User: What are the two sequences?

Advisor: The target is an HTH LytTR-type domain-containing protein from Betaproteobacteria: MESAIGWEAAHRGPESTSKRRRLALKSGSRTFLVDVEQVDWVEAAGNYLVFHAGRERYTVRLTMREMEPRLAAANIVRIHKSTFVNLDRVKSIEPIHAGDHLVTLQDGTELVMSRTYRPRVNAALFLDDSPR

The starting minibinder is: SDEEFVERLKNPAYARRFSANQLMAVLYRLMRGQPSGLSDEQESAIKTVLQERAKRGASAEEIIREVEAASSLSDEEKEAGLRLVRKYLQ

In silico complex, binder last:
């Protein structure tokens, strides 16, 4: 099924009231308010999630499961039990074994997408001219 | 290119922050189709990534479990990857 993004695009102009979403994330001893749209991808590492935003890395002490609903409105989608990716950063997706895929980001980062998460990614990637 | 990718991976500063997911992607990319045919340079690149993950706290047992569970790798690729984990981390 395509795609909540198509619905939003059909009802919003470039100057509409879209909301920036920020997360309180740590880097060292400091807390930063990070615009989710600047995030490239997120990994689980021990008890933390690590947010990759350009050359910056931020952390939060939440699980993938806890973070997932906080990212639901953003174009940041779970692709693996340990990984979210911002679909706006994806350069290519290539099939590999067993229905998994290799996802390459525009900066050259390569990540595995598990077949379990493919339907969510397909729904988010389809060109959607339906306002639903 | 693959050659440039391999050369970059051999730099510990670049490899230092690789995640488990990124390791599986490296194993697939370097082993696809020819897991027993790794060049010395490709093997050295994988060694660097493995050792840098271990320095950041990943145990050999954790890495073994990750490789064993990776549906992204064929059985032959898993076997080759596990051989490298045992060679360089145990």
């Amino acid at each position: 099924m395509e795609s909540a993004i198509g619905w939003e695009a059909a009802h919003r102009g470039p100057e509409s009231t879209s909301k920036r979403r920020r997360l309180a994330l740590k880097s060292g001893s400091r807390t930063f308010l990070v615009d989710v749209e600047q995030v490239d991808w997120v990994e689980a590492a021990g008890n933390y999630l690590v947010f990759h935003a350009g050359r910056e890395r931020y952390t939060v002490r939440l699980t993938m499961r806890e973070m997932e609903p906080r990212l639901a409105a953003a174009n940041i989608v779970r692709i693996h039990k340990s990984t979210f990716v911002n679909l706006d950063r994806v350069k290519s997706i290539e099939p590999i074994h067993a229905g998994d895929h290799l996802v390459t980001l525009q900066d050259g980062t390569e990540l595995v997408m598990s077949r379990t998460y493919r339907p969510r990614v397909n729904a988010a990637l389809f060109l959607d001219d339906s306002p639903r | 290119s693959d050659e440039e990718f391999v050369e970059r991976l051999k730099n510990p500063a670049y490899a230092r922050r690789f995640s488990a997911n990124q390791l599986m992607a490296v194993l697939y990319r370097l082993m696809r189709g020819q897991p027993s045919g790794l060049s010395d340079e490709q093997e050295s690149a994988i060694k660097t990534v493995l050792q840098e993950r271990a320095k950041r706290g990943a145990s050999a047992e954790e890495i073994i479990r990750e490789v064993e569970a990776a549906s992204s790798l064929s059985d032959e690729e898993k076997e080759a990857g596990l051989r490298l984990v045992r060679k360089y981390l145990q």

All structures and binding changes here come from computation, not experiment.

User: Where does the binder sit?

Advisor: Its third helix and nearby loops lie against the target's strands, which offer hydrophobic Trp41, Ile96, Leu111 and Val112 among acidic Glu94, Asp100 and Glu110. Every swap is in the binder, and each candidate is compared with the baseline, the best design so far.

User: What happens with p.Arg17Ile and p.Tyr28Met?

Advisor: Loop residue Arg17 lies against the target's like-charged Arg57, while Tyr28, in helix 3, rests on target Ile96 and His97. Predicted affinity decreases sharply, and no reliable binding arrangement emerges. Losing the aromatic ring may matter, but the swaps cannot be separated.

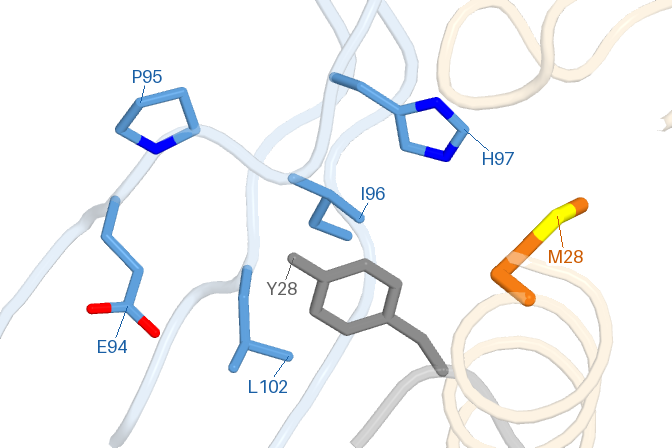
The p.Tyr28Met swap near target Ile96 and His97, with the old side chain gray, the new one orange and target residues blue. The close-ups each come from a single predicted structure, whose polar contacts are dashed; only those that persist from model to model count as bonds in the text.

User: And p.Tyr28Phe with p.Glu77Asp?

Advisor: Tyr28 shares target His97 with Glu77, which hydrogen-bonds to it from helix 6. This is a far poorer predicted binder, with uncertain placement. The missing hydroxyl, the shorter acid or both could be responsible.

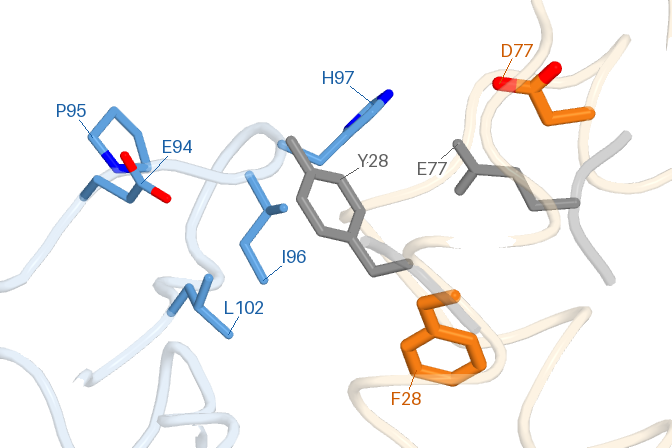
The p.Tyr28Phe and p.Glu77Asp swaps near target Ile96 and His97.

User: What about p.Tyr28Lys alone?

Advisor: Replacing the ring that covers target Ile96 and His97 is expected to hurt badly. Lysine still reaches Ile96, but target His97 loses its contact with this position, its packing with Ser74 and its hydrogen bond to Glu77. A flexible, charged chain probably covers this patch poorly.

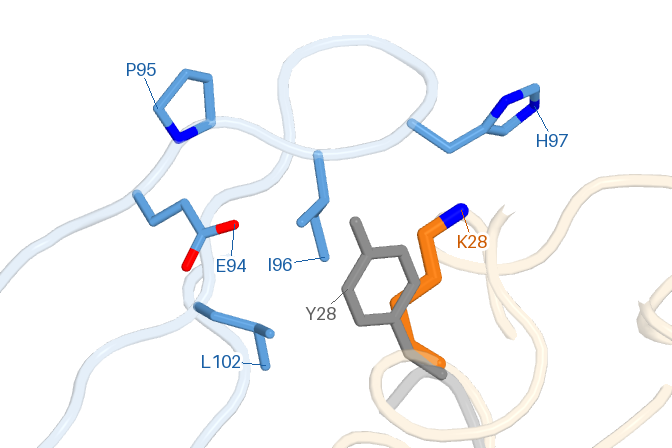
The p.Tyr28Lys swap near target Ile96 and His97.

User: How do p.Met24Lys and p.Ser72Ala fare?

Advisor: Met24, in helix 3, grazes target Val112; loop residue Ser72 contacts Val112 and binds target Asp100 through its backbone. The candidate comes out far behind in the prediction. Lys24 hydrogen-bonds to target His80, while Ala72 keeps the backbone bond and touches Ile96 and Val112. Partly burying lysine's charge might outweigh those new contacts.

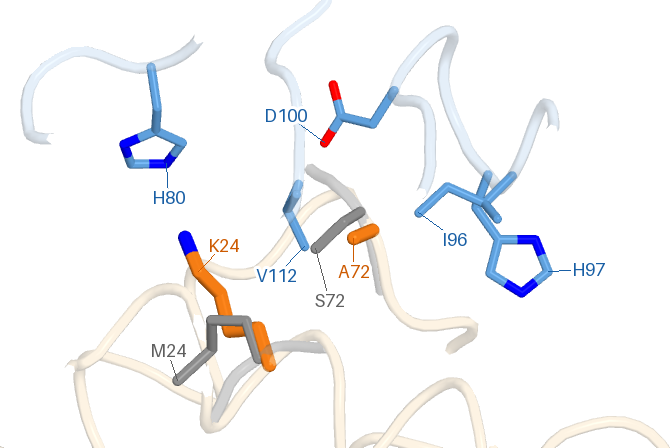
The p.Met24Lys and p.Ser72Ala swaps near target His80, Asp100 and Val112.

User: What does p.Arg32Leu do?

Advisor: Arg32, in helix 3, forms a salt bridge with target Glu94. The swap is predicted to be strongly deleterious, leaving no dependable model of the complex. Leucine cannot pair with an acid, which is a plausible cause.

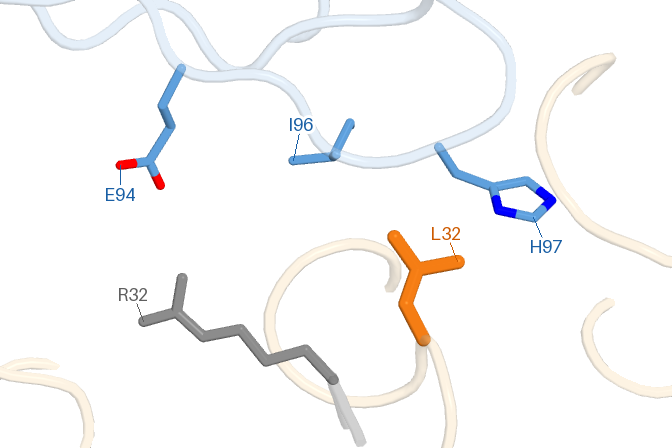
The p.Arg32Leu swap near target Glu94.

User: And reversing a charge with p.Glu77Lys?

Advisor: Glu77 lies against target His97 and hydrogen-bonds to it. The change is predicted to be neutral, so the baseline stays. Lys77 makes no lasting target contact, and Tyr28 also leaves His97, suggesting these contacts are dispensable.

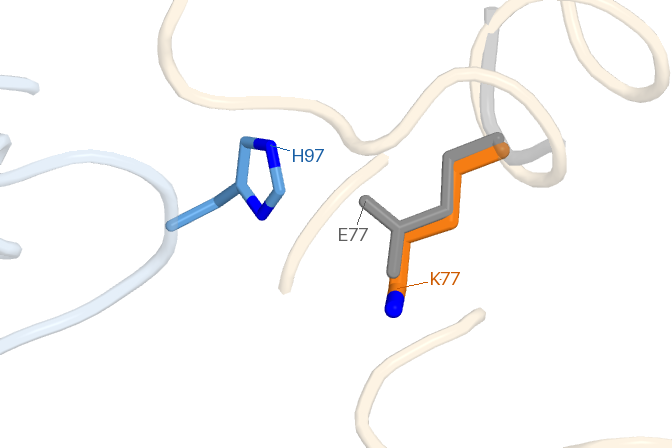
The p.Glu77Lys swap near target His97.

User: What about p.Ser19Ala?

Advisor: Ser19, in a loop, only brushes target Trp41 and Glu43. Predicted affinity decreases steeply, and the binder's position becomes uncertain. Such light contacts do not explain this, though the hydroxyl might stabilize the start of helix 3.

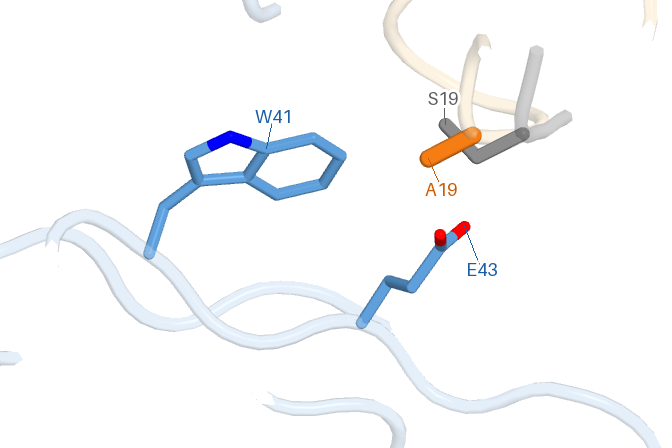
The p.Ser19Ala swap near target Trp41 and Glu43.

User: How about p.Asn21Ser with p.Gln22Lys?

Advisor: Both sit in helix 3. Asn21 hydrogen-bonds to target Thr83 and the Val112 backbone and nestles against Leu111 and Val112; Gln22 leans on target Trp41. Together the swaps are expected to hurt greatly, and no trustworthy complex appears. Serine may be too short for asparagine's bonds, although lysine could contribute.

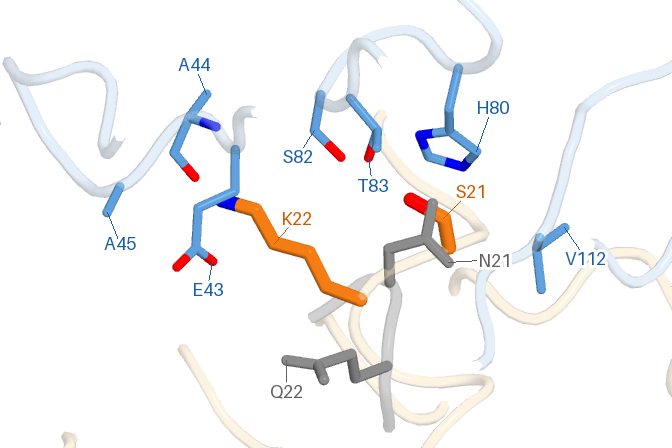
The p.Asn21Ser and p.Gln22Lys swaps, overlaid on the baseline's pose, near target Thr83 and Val112.

User: What does p.Phe5Lys do?

Advisor: Phe5, in helix 1, just skims target Glu110. The result is a much poorer predicted binder. Lys5 gains a salt bridge to Glu110 and a hydrogen bond to the target's Gly108 backbone, and Ser19 and Gln22 add contacts. However, Ser72 loses its backbone bond to target Asp100 and its contact with Val112, and Arg17 stops resting on target Arg57. The binder may shift at the expense of better interactions.

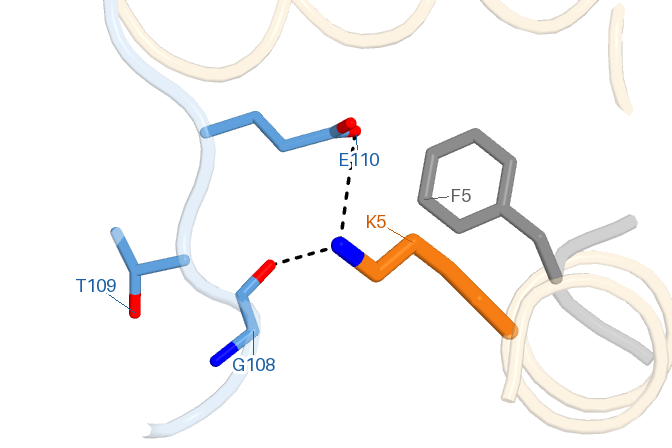
The p.Phe5Lys swap near target Gly108 and Glu110.

User: And p.Gln51Phe with p.Ser71Pro?

Advisor: Gln51, in helix 4, has no persistent target contact, whereas loop residue Ser71 hydrogen-bonds to target Asp100. This pair falls far behind in the prediction, without a credible placement. Proline cannot donate that bond and restricts the loop, but phenylalanine may also be at fault.

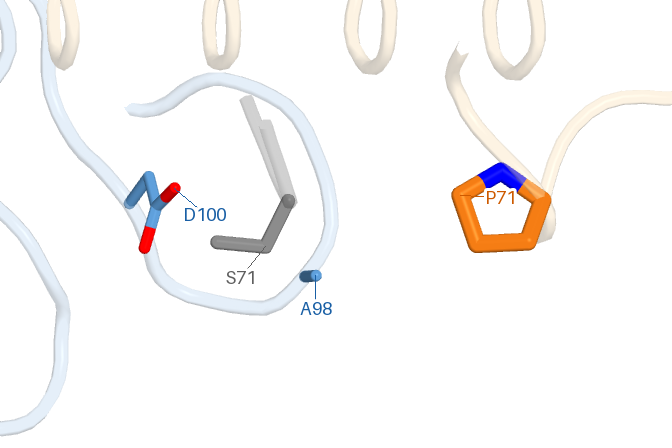
The p.Ser71Pro swap, overlaid on the baseline's pose, near target Ala98 and Asp100.

User: What about p.Ser72Glu and p.Ser74Leu?

Advisor: In that same loop, Ser72 meets target Asp100 and Val112, and Ser74 meets His97. Predicted affinity decreases. Both positions keep their partners and Glu72 adds target Ile96, but Ala25 loses target Leu111. Glu72 also brings negative charge beside Asp100, so repulsion is one likely cost.

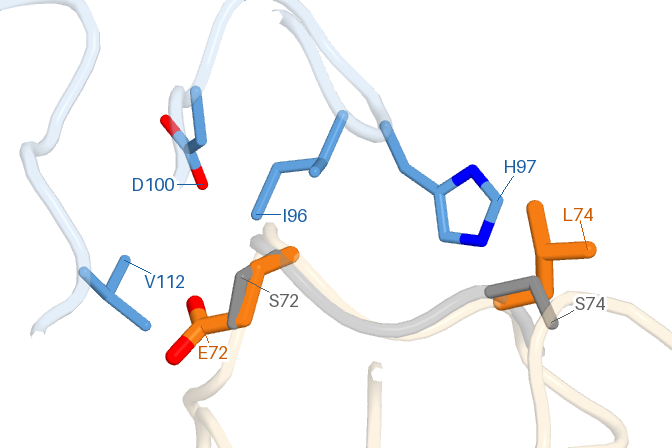
The p.Ser72Glu and p.Ser74Leu swaps near target His97, Asp100 and Val112.

User: How do p.Asn21Gln and p.Arg56Thr fare?

Advisor: Asn21 bonds to target Thr83 and the Val112 backbone, while Arg56, in helix 4, has no stable partner on the target. The combination is predicted to be highly deleterious, and its docking is unresolved. Glutamine's extra length may misplace the amide, though this is not isolated.

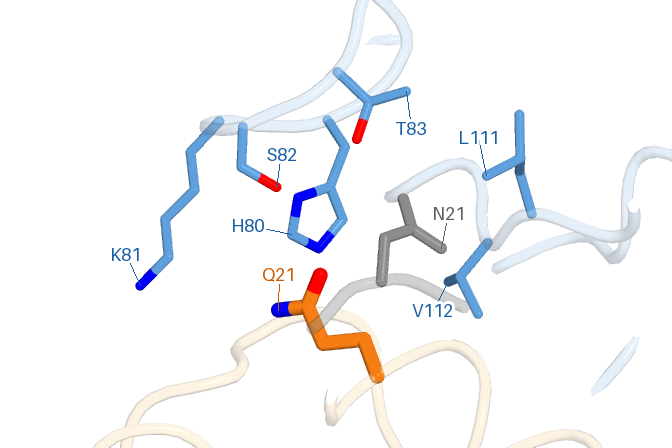
The p.Asn21Gln swap, overlaid on the baseline's pose, near target Thr83 and Val112.

User: And p.Arg17Val with p.Gln51Phe?

Advisor: Arg17 adjoins target Arg57; Gln51 makes no regular target contact. Predicted affinity decreases greatly, with no convincing arrangement. Removing a like-charge pair might seem attractive, but both candidates with a branched hydrophobe at 17 fare badly. Each carries another swap, so the cause stays open.

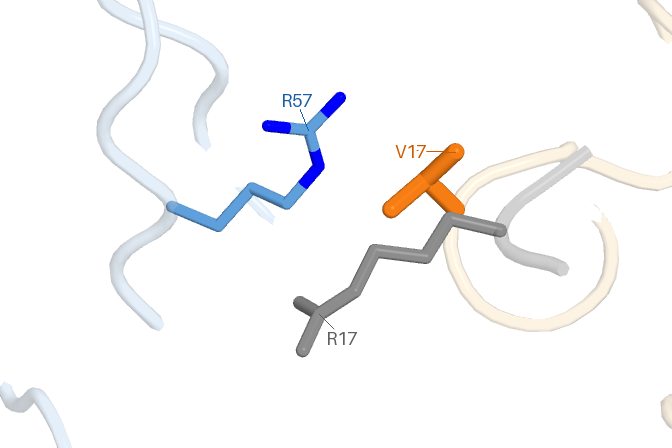
The p.Arg17Val swap near target Arg57.

User: What happens with p.Gln22Asp and p.Arg56Lys?

Advisor: Gln22 lies on target Trp41, and Arg56 has no consistent contact. The candidate comes out far behind in the prediction and cannot be placed reliably. A short acid probably suits the tryptophan face poorly, though the second swap may contribute.

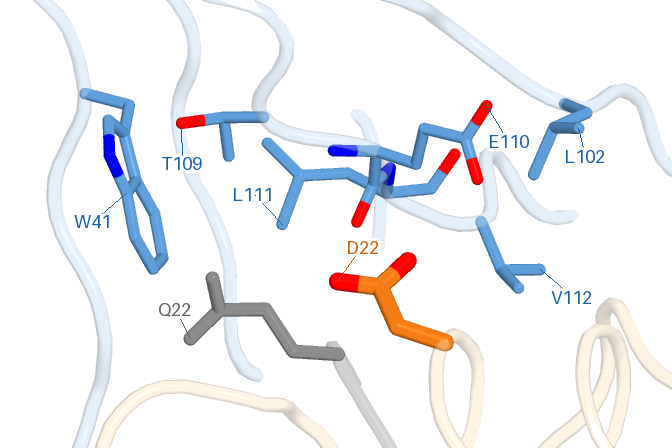
The p.Gln22Asp swap, overlaid on the baseline's pose, near target Trp41 and Glu110.

User: What about p.Met24Ala?

Advisor: Met24 makes only glancing contact with target Val112. Trimming it is expected to hurt. Alanine grazes the same residue, so contacts give no explanation; methionine's bulk may support neighboring side chains.

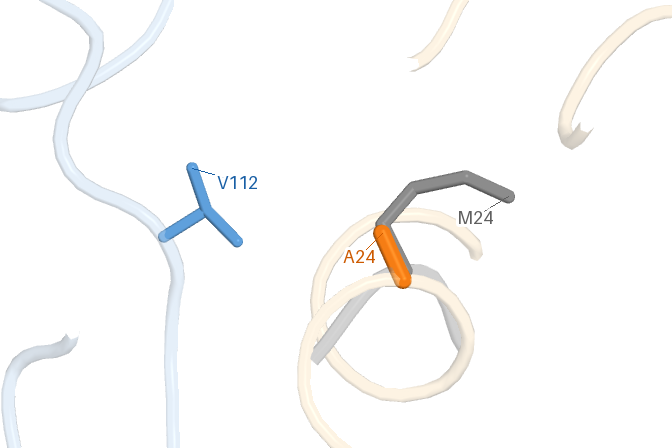
The p.Met24Ala swap near target Val112.

User: And p.Ser19Asn with p.Glu77Ala?

Advisor: Ser19 brushes target Trp41 and Glu43, and Glu77 bonds to target His97. Predicted affinity increases, and both swaps enter the baseline. Asn19 settles against Glu43 and hydrogen-bonds to it, while Ala77 has no lasting contact. Gln22 gains target Leu111, although Asn21 loses its Thr83 bond, Ala25 leaves Leu111 and Tyr28 leaves His97. The Glu43 bond is a plausible source of the gain, but neither swap is tested alone.

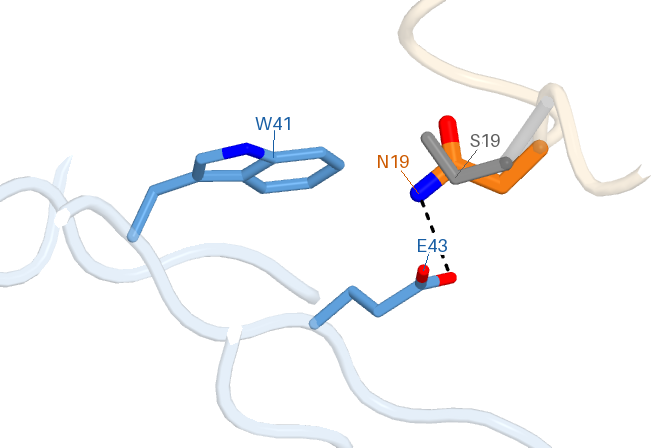
The p.Ser19Asn swap near target Trp41 and Glu43.

User: How do p.Asn19Tyr and p.Ala25Arg fare?

Advisor: Asn19 now bonds to target Glu43, and Ala25, in helix 3, sits against target Glu110. This is a far poorer predicted binder, lacking a well-defined position. Tyrosine may disrupt the bond, or arginine may be too bulky despite the nearby acid.

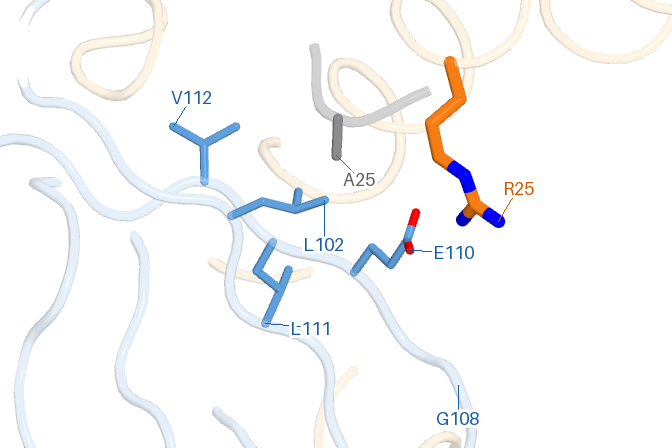
The p.Ala25Arg swap, overlaid on the baseline's pose, near target Glu110 and Leu111.

User: What does p.Tyr28Trp do?

Advisor: In this baseline, Tyr28 rests on target Ile96 and Leu102. The swap is predicted to be beneficial and is kept. Trp28 touches the same residues, so its larger ring probably covers that hydrophobic patch more fully.

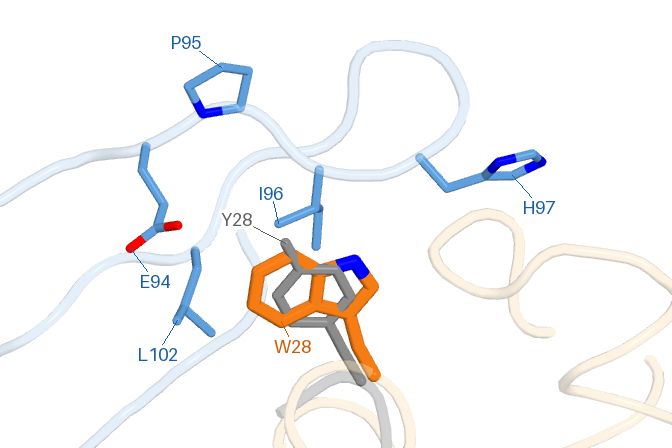
The p.Tyr28Trp swap near target Ile96 and Leu102.

User: Which design is best overall?

Advisor: The one carrying p.Ser19Asn, p.Tyr28Trp and p.Glu77Ala comes out far ahead of the start in the prediction, with a confidently modelled interface: SDEEFVERLKNPAYARRFNANQLMAVLWRLMRGQPSGLSDEQESAIKTVLQERAKRGASAEEIIREVEAASSLSDEAKEAGLRLVRKYLQ

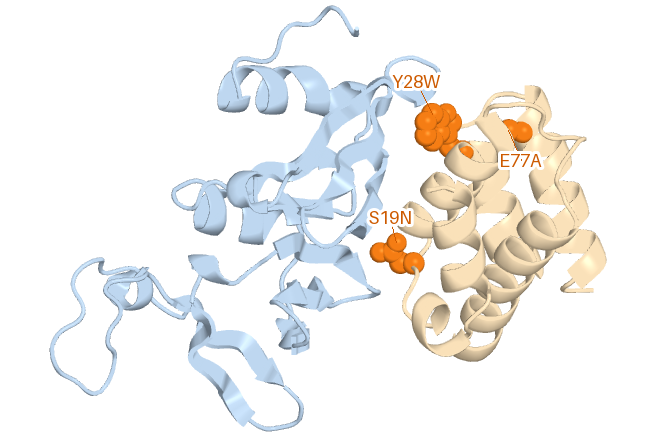
The final complex, with the target pale blue, the binder pale orange and the changed side chains as orange spheres.

User: So what does this target want from a binder?

Advisor: The predictions favor a large aromatic at binder position 28, preferably tryptophan, over target Ile96 and Leu102. Around it they favor neutral polar residues: Asn19 bonding to target Glu43, Asn21 to the Val112 backbone, Gln22 against Trp41 and Leu111, and Ser71 and the Ser72 backbone bonding to Asp100. Small Ala25 and positive Arg29 meet target Glu110, though Arg29 is never varied.

They also favor keeping Phe5, Met24 and Arg32, even though none is a prominent contact in the final model. Position 77 can give up its bond to target His97. The choices to avoid are lysine at 5 or 28, alanine at 19 or 24, and leucine at 32. Paired swaps also warn, less certainly, against an acid beside target Asp100, bulk at 25 and changing the length of Asn21.